# Antibody variants against an HTH arsR-type domain-containing protein

The target is a bacterial HTH arsR-type domain-containing protein.

Target sequence: MSPRKCVNLESSESTPVPDRSQDDAELARLAWAIAHPARVRILRLLLAQEACVCGDLVSQLDLAQSTVSQHLKILKESGLVVGEIDGVKTCYGVNPAALRRLRVLIAEF

Starting antibody Fv, numbered sequentially along each chain: VH: EVQLVESGGGLVQPGGSLRLSCAASGFTSDNYYTNWVRQAPGKGLEWVGEILKYDNSYTTHYAESVKGRFTISRDDSKNSLYLQMNSLKTEDTAVYYCARIDFIWSGGRWSTSEYGPWGQGTTVTVSS VL: DIVMTQTPLSLSVTPGQPASISCKSSQSVLYSASINELNWVLQKPGQSPQRLIYEASKRSSGVPDRFSGSGSGTDFTLKISRVEAEDVGVYYCMQYYGLTTFGQGTKLEIK

In silico complex, binder last:
Amino acid sequence: MSPRKCVNLESSESTPVPDRSQDDAELARLAWAIAHPARVRILRLLLAQEACVCGDLVSQLDLAQSTVSQHLKILKESGLVVGEIDGVKTCYGVNPAALRRLRVLIAEF
Amino acid sequence: EVQLVESGGGLVQPGGSLRLSCAASGFTSDNYYTNWVRQAPGKGLEWVGEILKYDNSYTTHYAESVKGRFTISRDDSKNSLYLQMNSLKTEDTAVYYCARIDFIWSGGRWSTSEYGPWGQGTTVTVSS
Amino acid sequence: DIVMTQTPLSLSVTPGQPASISCKSSQSVLYSASINELNWVLQKPGQSPQRLIYEASKRSSGVPDRFSGSGSGTDFTLKISRVEAEDVGVYYCMQYYGLTTFGQGTKLEIK
């Protein structure tokens, strides 16, 4: 059995790749925002509730409050998470449109 | 009350072009998508494409049957969306609708609007 | 793409009797704990489509309470408790969890 032949991307045997630079950049940005176990856990906690989550997020994660706040900042800047002031606390929820966009981009592979 | 009004349909020869408009009013969300949906005579509903907005990002997607020929664009000053249809084929003959769904963050929770409203549509006829 | 399969594709009902239409998706359309991203749409003869049910079970404004939607995840049902002559038309389920797709439609007729 012969080894599989590698394709030289500069040869006539290679398949052209469509330019998807904007989609690739957006996928990379959204994927980067979730590329940490704690941020995945935050998303799961937020998605498990019908309403926004206030207060106890730190206790659920066994992390320092400053670390949780940094993760939430990353998720908010990506557009995956929104925050709303509720008194002196911020309530968080996952943006359905942004999460759908990530699902669609992943599914295109 | 929310409204979507389609316009710009007409009779065109194969290979021709048309631009359809979808004028939106009464919507309040910054997180939404608007679809173009068509219905050929005697057939079911077929998705054509969408424009999705979340946060400050816009993106478009298209059905395979129209990729490379149709382009969705927007004019935020007129709260309108457009479907530019090029290289039209007889198979593109249909009534074209726009329909929108909003994702609304209020009272500490997400909710969705209804998918619609469905207006009268605008008719595109592609024939020799 | 998420495939939406309706059964039956055609239904003939005596006025006053119930009707039931099934819609199955090839994958779950449940967002979060409670939001099924599934709608039902009615197209009466010679008319544009109209909203009927959203989020699987919520009636659109102006829709009579004889219409009800149920189900979650992949299996959904539209029920009409007492069919009236004005209910004639084609019923479509559709999802917006992924890129939008529609079921084939179920034509409701009066016997």

All structures and binding changes described here are computed, with none measured at the bench.

## Round 1: light-chain G98D

Light-chain G98D, in CDR-L3, comes out behind the starting design in the prediction. Aspartate adds a negative charge and restricts a backbone that glycine leaves flexible, but neither design is placed reliably on the target, so no contact explains the loss. The starting design remains the current lead.

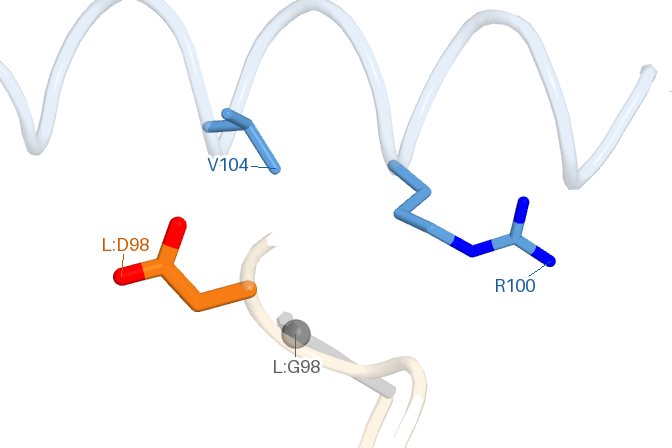
Light-chain G98D with target R100 and V104, showing the old residue in gray, the new one in orange and the target's residues in blue. Throughout, dashed lines are the polar contacts of just the one model drawn; the text goes by what most predictions agree on, which may be fewer bonds.

## Round 2: heavy-chain W105V

Heavy-chain W105V, in CDR-H3, is computed to be unfavorable and is dropped. Valine lacks both the broad face of the indole and its hydrogen-bond donor. Either could matter, though the binding geometry is too uncertain, before and after, to tell.

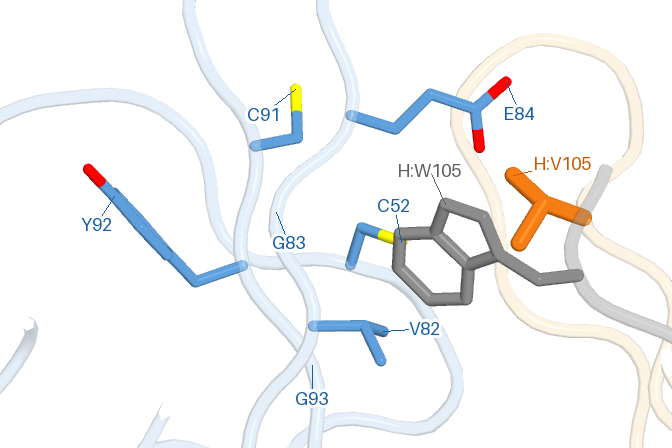
Heavy-chain W105V with target residues including V82, E84, C91 and Y92.

## Round 3: light-chain Y97Q+G98L

Light-chain Y97Q+G98L leaves the prediction about level. In CDR-L3, an aromatic ring gives way to an amide while its neighbor acquires a hydrophobic side chain. The complex stays poorly defined, and we cannot tell whether both replacements are neutral or offset each other. Neither is kept.

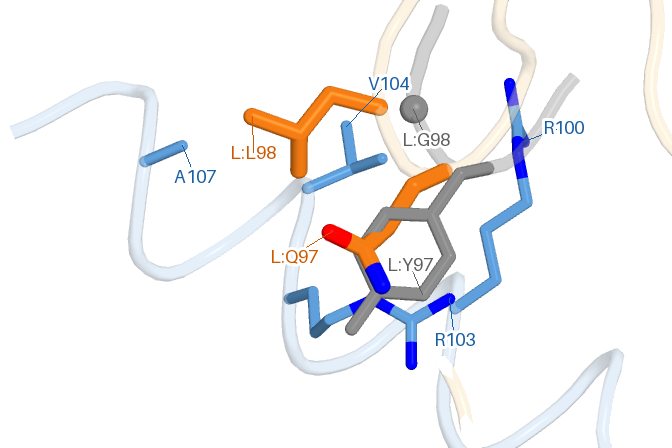
Light-chain Y97Q+G98L with target R100, R103, V104 and A107.

## Round 4: light-chain Y31F

With light-chain Y31F, in CDR-L1, predicted binding is essentially unchanged. The variant does have a defined placement, with the phenylalanine against a hydrophobic patch of target L47, V94, P96 and L99. There is no dependable view of the starting tyrosine for comparison, and removing its hydroxyl brings no evident advantage. The starting design is still the current lead.

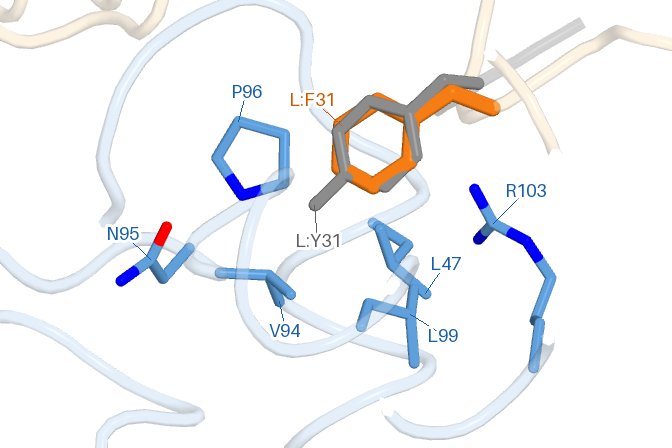
Light-chain Y31F with target residues including L47, V94, P96 and L99.

## Round 5: light-chain E37F

Light-chain E37F, also in CDR-L1, gives a predicted gain and becomes the current lead. The glutamate's contacts are unknown, but the phenylalanine rests against target P96. Proline rings are good partners for aromatic faces and offer nothing to a carboxylate, so the gain plausibly comes from matching a nonpolar spot with a nonpolar side chain.

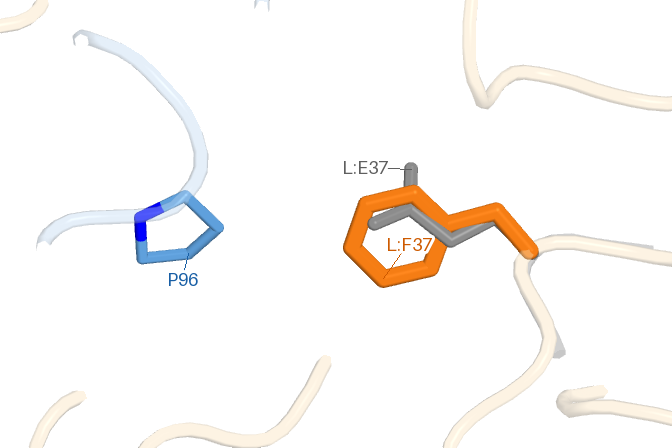
Light-chain E37F with target P96.

## Round 6: heavy-chain F103M+G108F

The CDR-H3 pair heavy-chain F103M+G108F comes out behind in the prediction and is set aside. Heavy-chain F103 lies against target P96 and A97, whereas methionine finds no lasting contact. At heavy-chain position 108, phenylalanine preserves the glycine's main-chain hydrogen bond to target C52 and adds packing against target C52, E84, I85, D86 and C91.

Farther away, heavy-chain Y54 loses its hydrogen bond to target R29 and its contact with target R101. The added packing apparently fails to repay these losses, although neither replacement can be blamed individually.

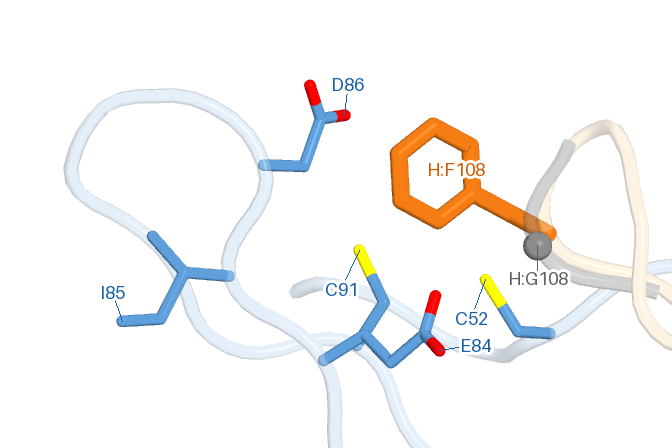
Heavy-chain G108F with target C52, E84, I85, D86 and C91.

## Round 7: heavy-chain T59E + light-chain G98R

Heavy-chain T59E + light-chain G98R produces a large predicted loss, and the current lead stands. In that lead, heavy-chain T59 of CDR-H2 sits against target R101, and the backbone of light-chain G98 hydrogen-bonds to target R100.

The variant has no reliable docking geometry. Glutamate beside target R101 looks complementary on paper, while arginine near target R100 could be repelled, but the pair does not separate these effects.

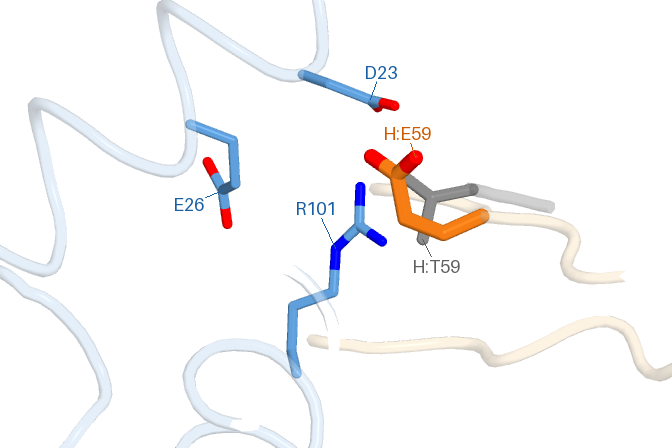
Heavy-chain T59E with target D23, E26 and R101.

## Round 8: light-chain S32L

Light-chain S32L, in CDR-L1, is computed to be unfavorable and is not retained. The serine only grazes target L47 and Q49. Leucine might seem a natural partner for target L47, yet the antibody's placement becomes uncertain. One possibility is that the loop has little room for a larger residue here.

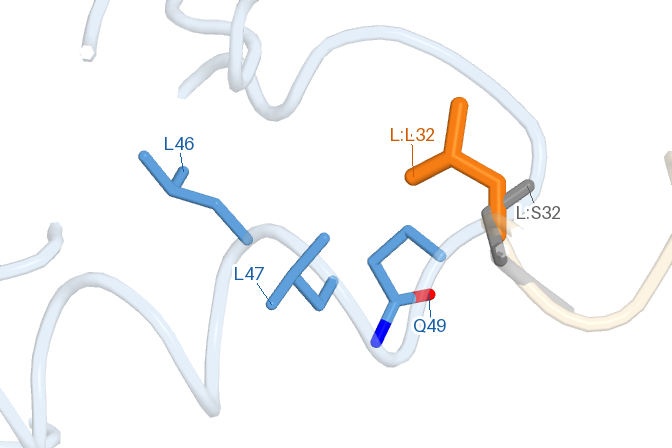
Light-chain S32L with target L46, L47 and Q49.

## Round 9: light-chain S32R

Light-chain S32R brings a predicted loss, so serine stays. Its glancing contact with target L47 and Q49 again gives way to an ill-defined complex. Since both a hydrophobic and a charged replacement fall behind, I suspect that serine's small size or its hydroxyl is what suits this position.

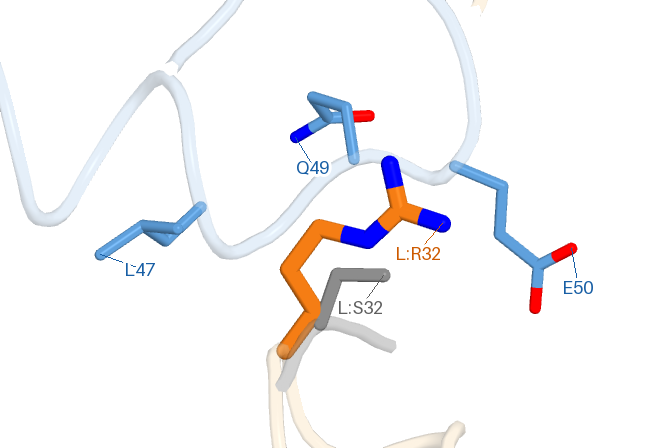
Light-chain S32R with target L47, Q49 and E50.

## Round 10: heavy-chain E50D+S57T

Heavy-chain E50D+S57T, in CDR-H2, comes out far ahead in the prediction, and both replacements enter the current lead. The aspartate keeps the glutamate's salt bridge to target R100 with a side chain one methylene shorter. The threonine brushes target E26 and R29, where serine had no persistent contact.

The surroundings shift too. Heavy-chain L52 now meets target A97, and heavy-chain H61 hydrogen-bonds to target R100, which loses its bond to the light-chain Y96 backbone. Target E84 trades its contacts with heavy-chain W105 for a hydrogen bond to the heavy-chain G107 backbone. A shorter tether to the arginine may let the interface seat better, but this round alone cannot apportion the credit.

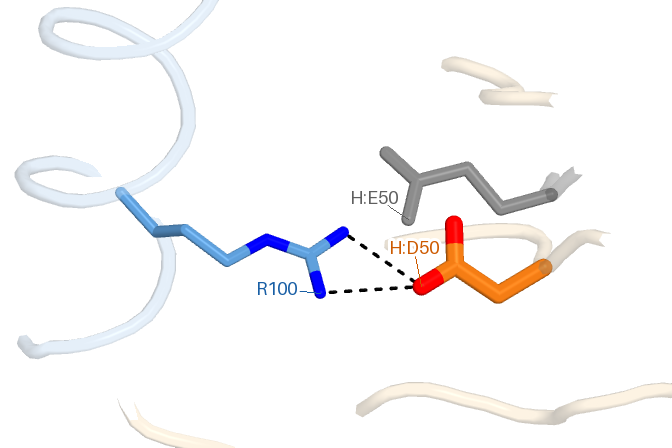
Heavy-chain E50D with target R100.

## Round 11: heavy-chain W105R+W110R

Heavy-chain W105R+W110R, in CDR-H3, is computed to be strongly unfavorable and is discarded. Heavy-chain W105 covers target V82, C91, Y92 and G93, while heavy-chain W110 covers target V82, V94, N95 and P96. They also hydrogen-bond to the target backbone, at C91 and V94 respectively.

Heavy-chain R105 still reaches target V82 and forms a salt bridge with target E84, but heavy-chain R110 merely skims target E50 and A51. The contacts that heavy-chain L52, H61 and G107 gained in round 10 disappear, though others form. These target strands seem to favor broad rings that can also bond to backbone, and a new charge pair does not compensate.

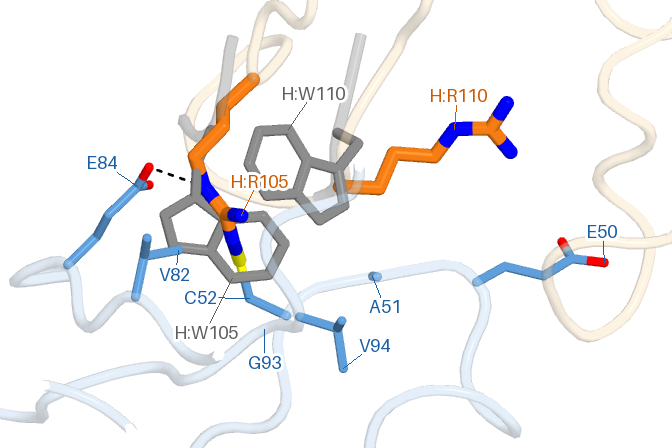
Heavy-chain W105R+W110R with target residues including E50, A51, V82, E84 and V94.

## Round 12: heavy-chain D50E

Heavy-chain D50E, which restores glutamate while keeping heavy-chain T57, gives a predicted loss. The salt bridge to target R100 survives, heavy-chain L52 picks up target R101, and the light-chain Y96 backbone regains its bond to target R100. However, heavy-chain Y33 leaves target A97, and the hydrogen bonds from heavy-chain H61 to target R100 and from heavy-chain G107 to target E84 are lost.

This isolates a contribution from the aspartate, which stays in the current lead. With charge unchanged, side-chain length probably governs how the neighbors fit.

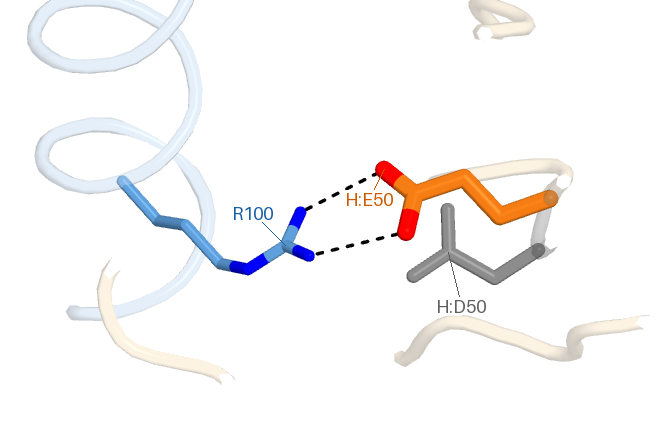
Heavy-chain D50E with target R100.

## Round 13: heavy-chain N31S+Y54R

Heavy-chain N31S+Y54R falls far behind in the prediction and is not carried forward. Heavy-chain N31, in CDR-H1, hydrogen-bonds to target N95. Heavy-chain Y54, in CDR-H2, hydrogen-bonds to target E26 and R29 while nestling among target L30, A97, A98 and R101.

Neither new residue holds on to the target. Heavy-chain Y33, L52 and T59 also lose contacts, although heavy-chain K67 gains a salt bridge to target E108. Putting arginine near target R29 and R101 in place of a well-packed ring is the likelier cause, but neither replacement is tested alone.

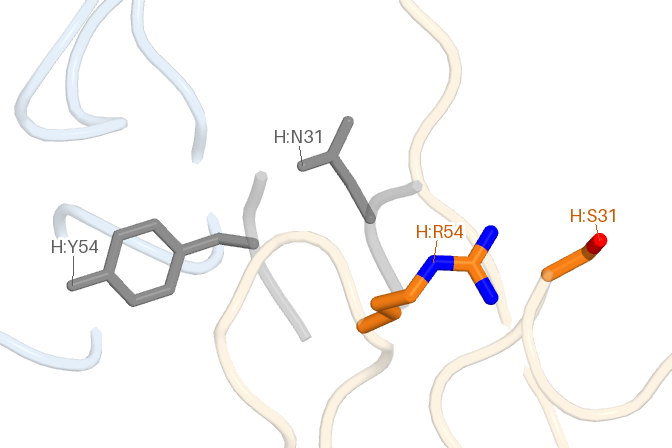
Heavy-chain N31S+Y54R, with the old binder overlaid on the new pose and no target residue near enough to draw.

## Round 14: heavy-chain L52D

Heavy-chain L52D, in CDR-H2, is computed to be favorable and joins the current lead. The leucine's packing against target A97 is exchanged for a salt bridge to target R100, alongside that of heavy-chain D50. Heavy-chain H61 gives up its hydrogen bond to this arginine, while heavy-chain D55 settles against target G79 and light-chain S32 against target L47. Further charge pairing with the arginine appears to be worth more than the hydrophobic contact it displaces.

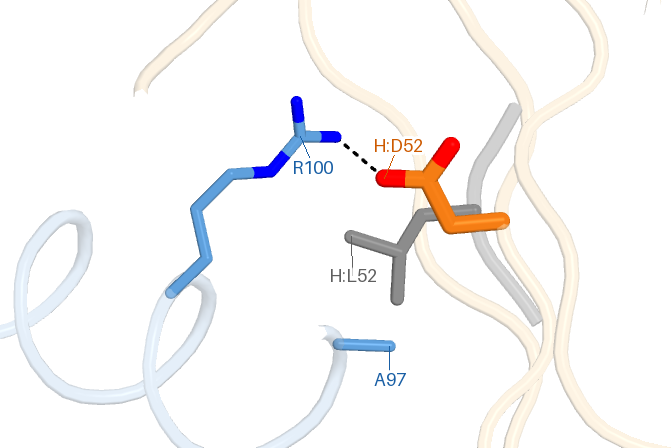
Heavy-chain L52D with target A97 and R100.

## The final design

The best of the series is the round 14 variant, carrying heavy-chain E50D+L52D+S57T and light-chain E37F. It comes out far ahead of the start in the prediction, with a confidently modelled interface.

Final sequence: VH: EVQLVESGGGLVQPGGSLRLSCAASGFTSDNYYTNWVRQAPGKGLEWVGDIDKYDNTYTTHYAESVKGRFTISRDDSKNSLYLQMNSLKTEDTAVYYCARIDFIWSGGRWSTSEYGPWGQGTTVTVSS VL: DIVMTQTPLSLSVTPGQPASISCKSSQSVLYSASINFLNWVLQKPGQSPQRLIYEASKRSSGVPDRFSGSGSGTDFTLKISRVEAEDVGVYYCMQYYGLTTFGQGTKLEIK

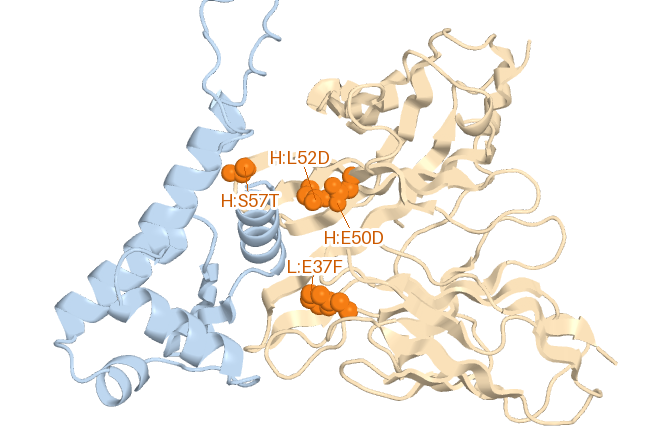
The final complex, with the target in pale blue, the antibody in pale orange and the side chains that differ from the start as orange spheres.

## What this target wants from a binder

Along the target helix bearing R100 and R101, the predictions favor short acidic side chains with aromatic support. Aspartates at heavy-chain 50 and 52 pair with target R100, and heavy-chain Y33 lies against it. Heavy-chain Y54 spans from this helix to target E26 and R29, while heavy-chain T59 and H61 hydrogen-bond to target R101.

Over target V82 and the stretch from C91 to P96, they favor large aromatics. Heavy-chain W105 and W110 combine packing with hydrogen bonds to the target backbone, and heavy-chain F103 joins light-chain Y31 and F37 around target P96.

The predictions also favor keeping light-chain S32 and G98, small residues that hydrogen-bond to the target L47 backbone and to target R100, respectively. They argue against bulk at light-chain 32, acids at light-chain 37 and 98, the longer acid at heavy-chain 50 and valine at heavy-chain 105. Arginine in place of the interface aromatics also looks unfavorable, though that evidence comes only from paired replacements.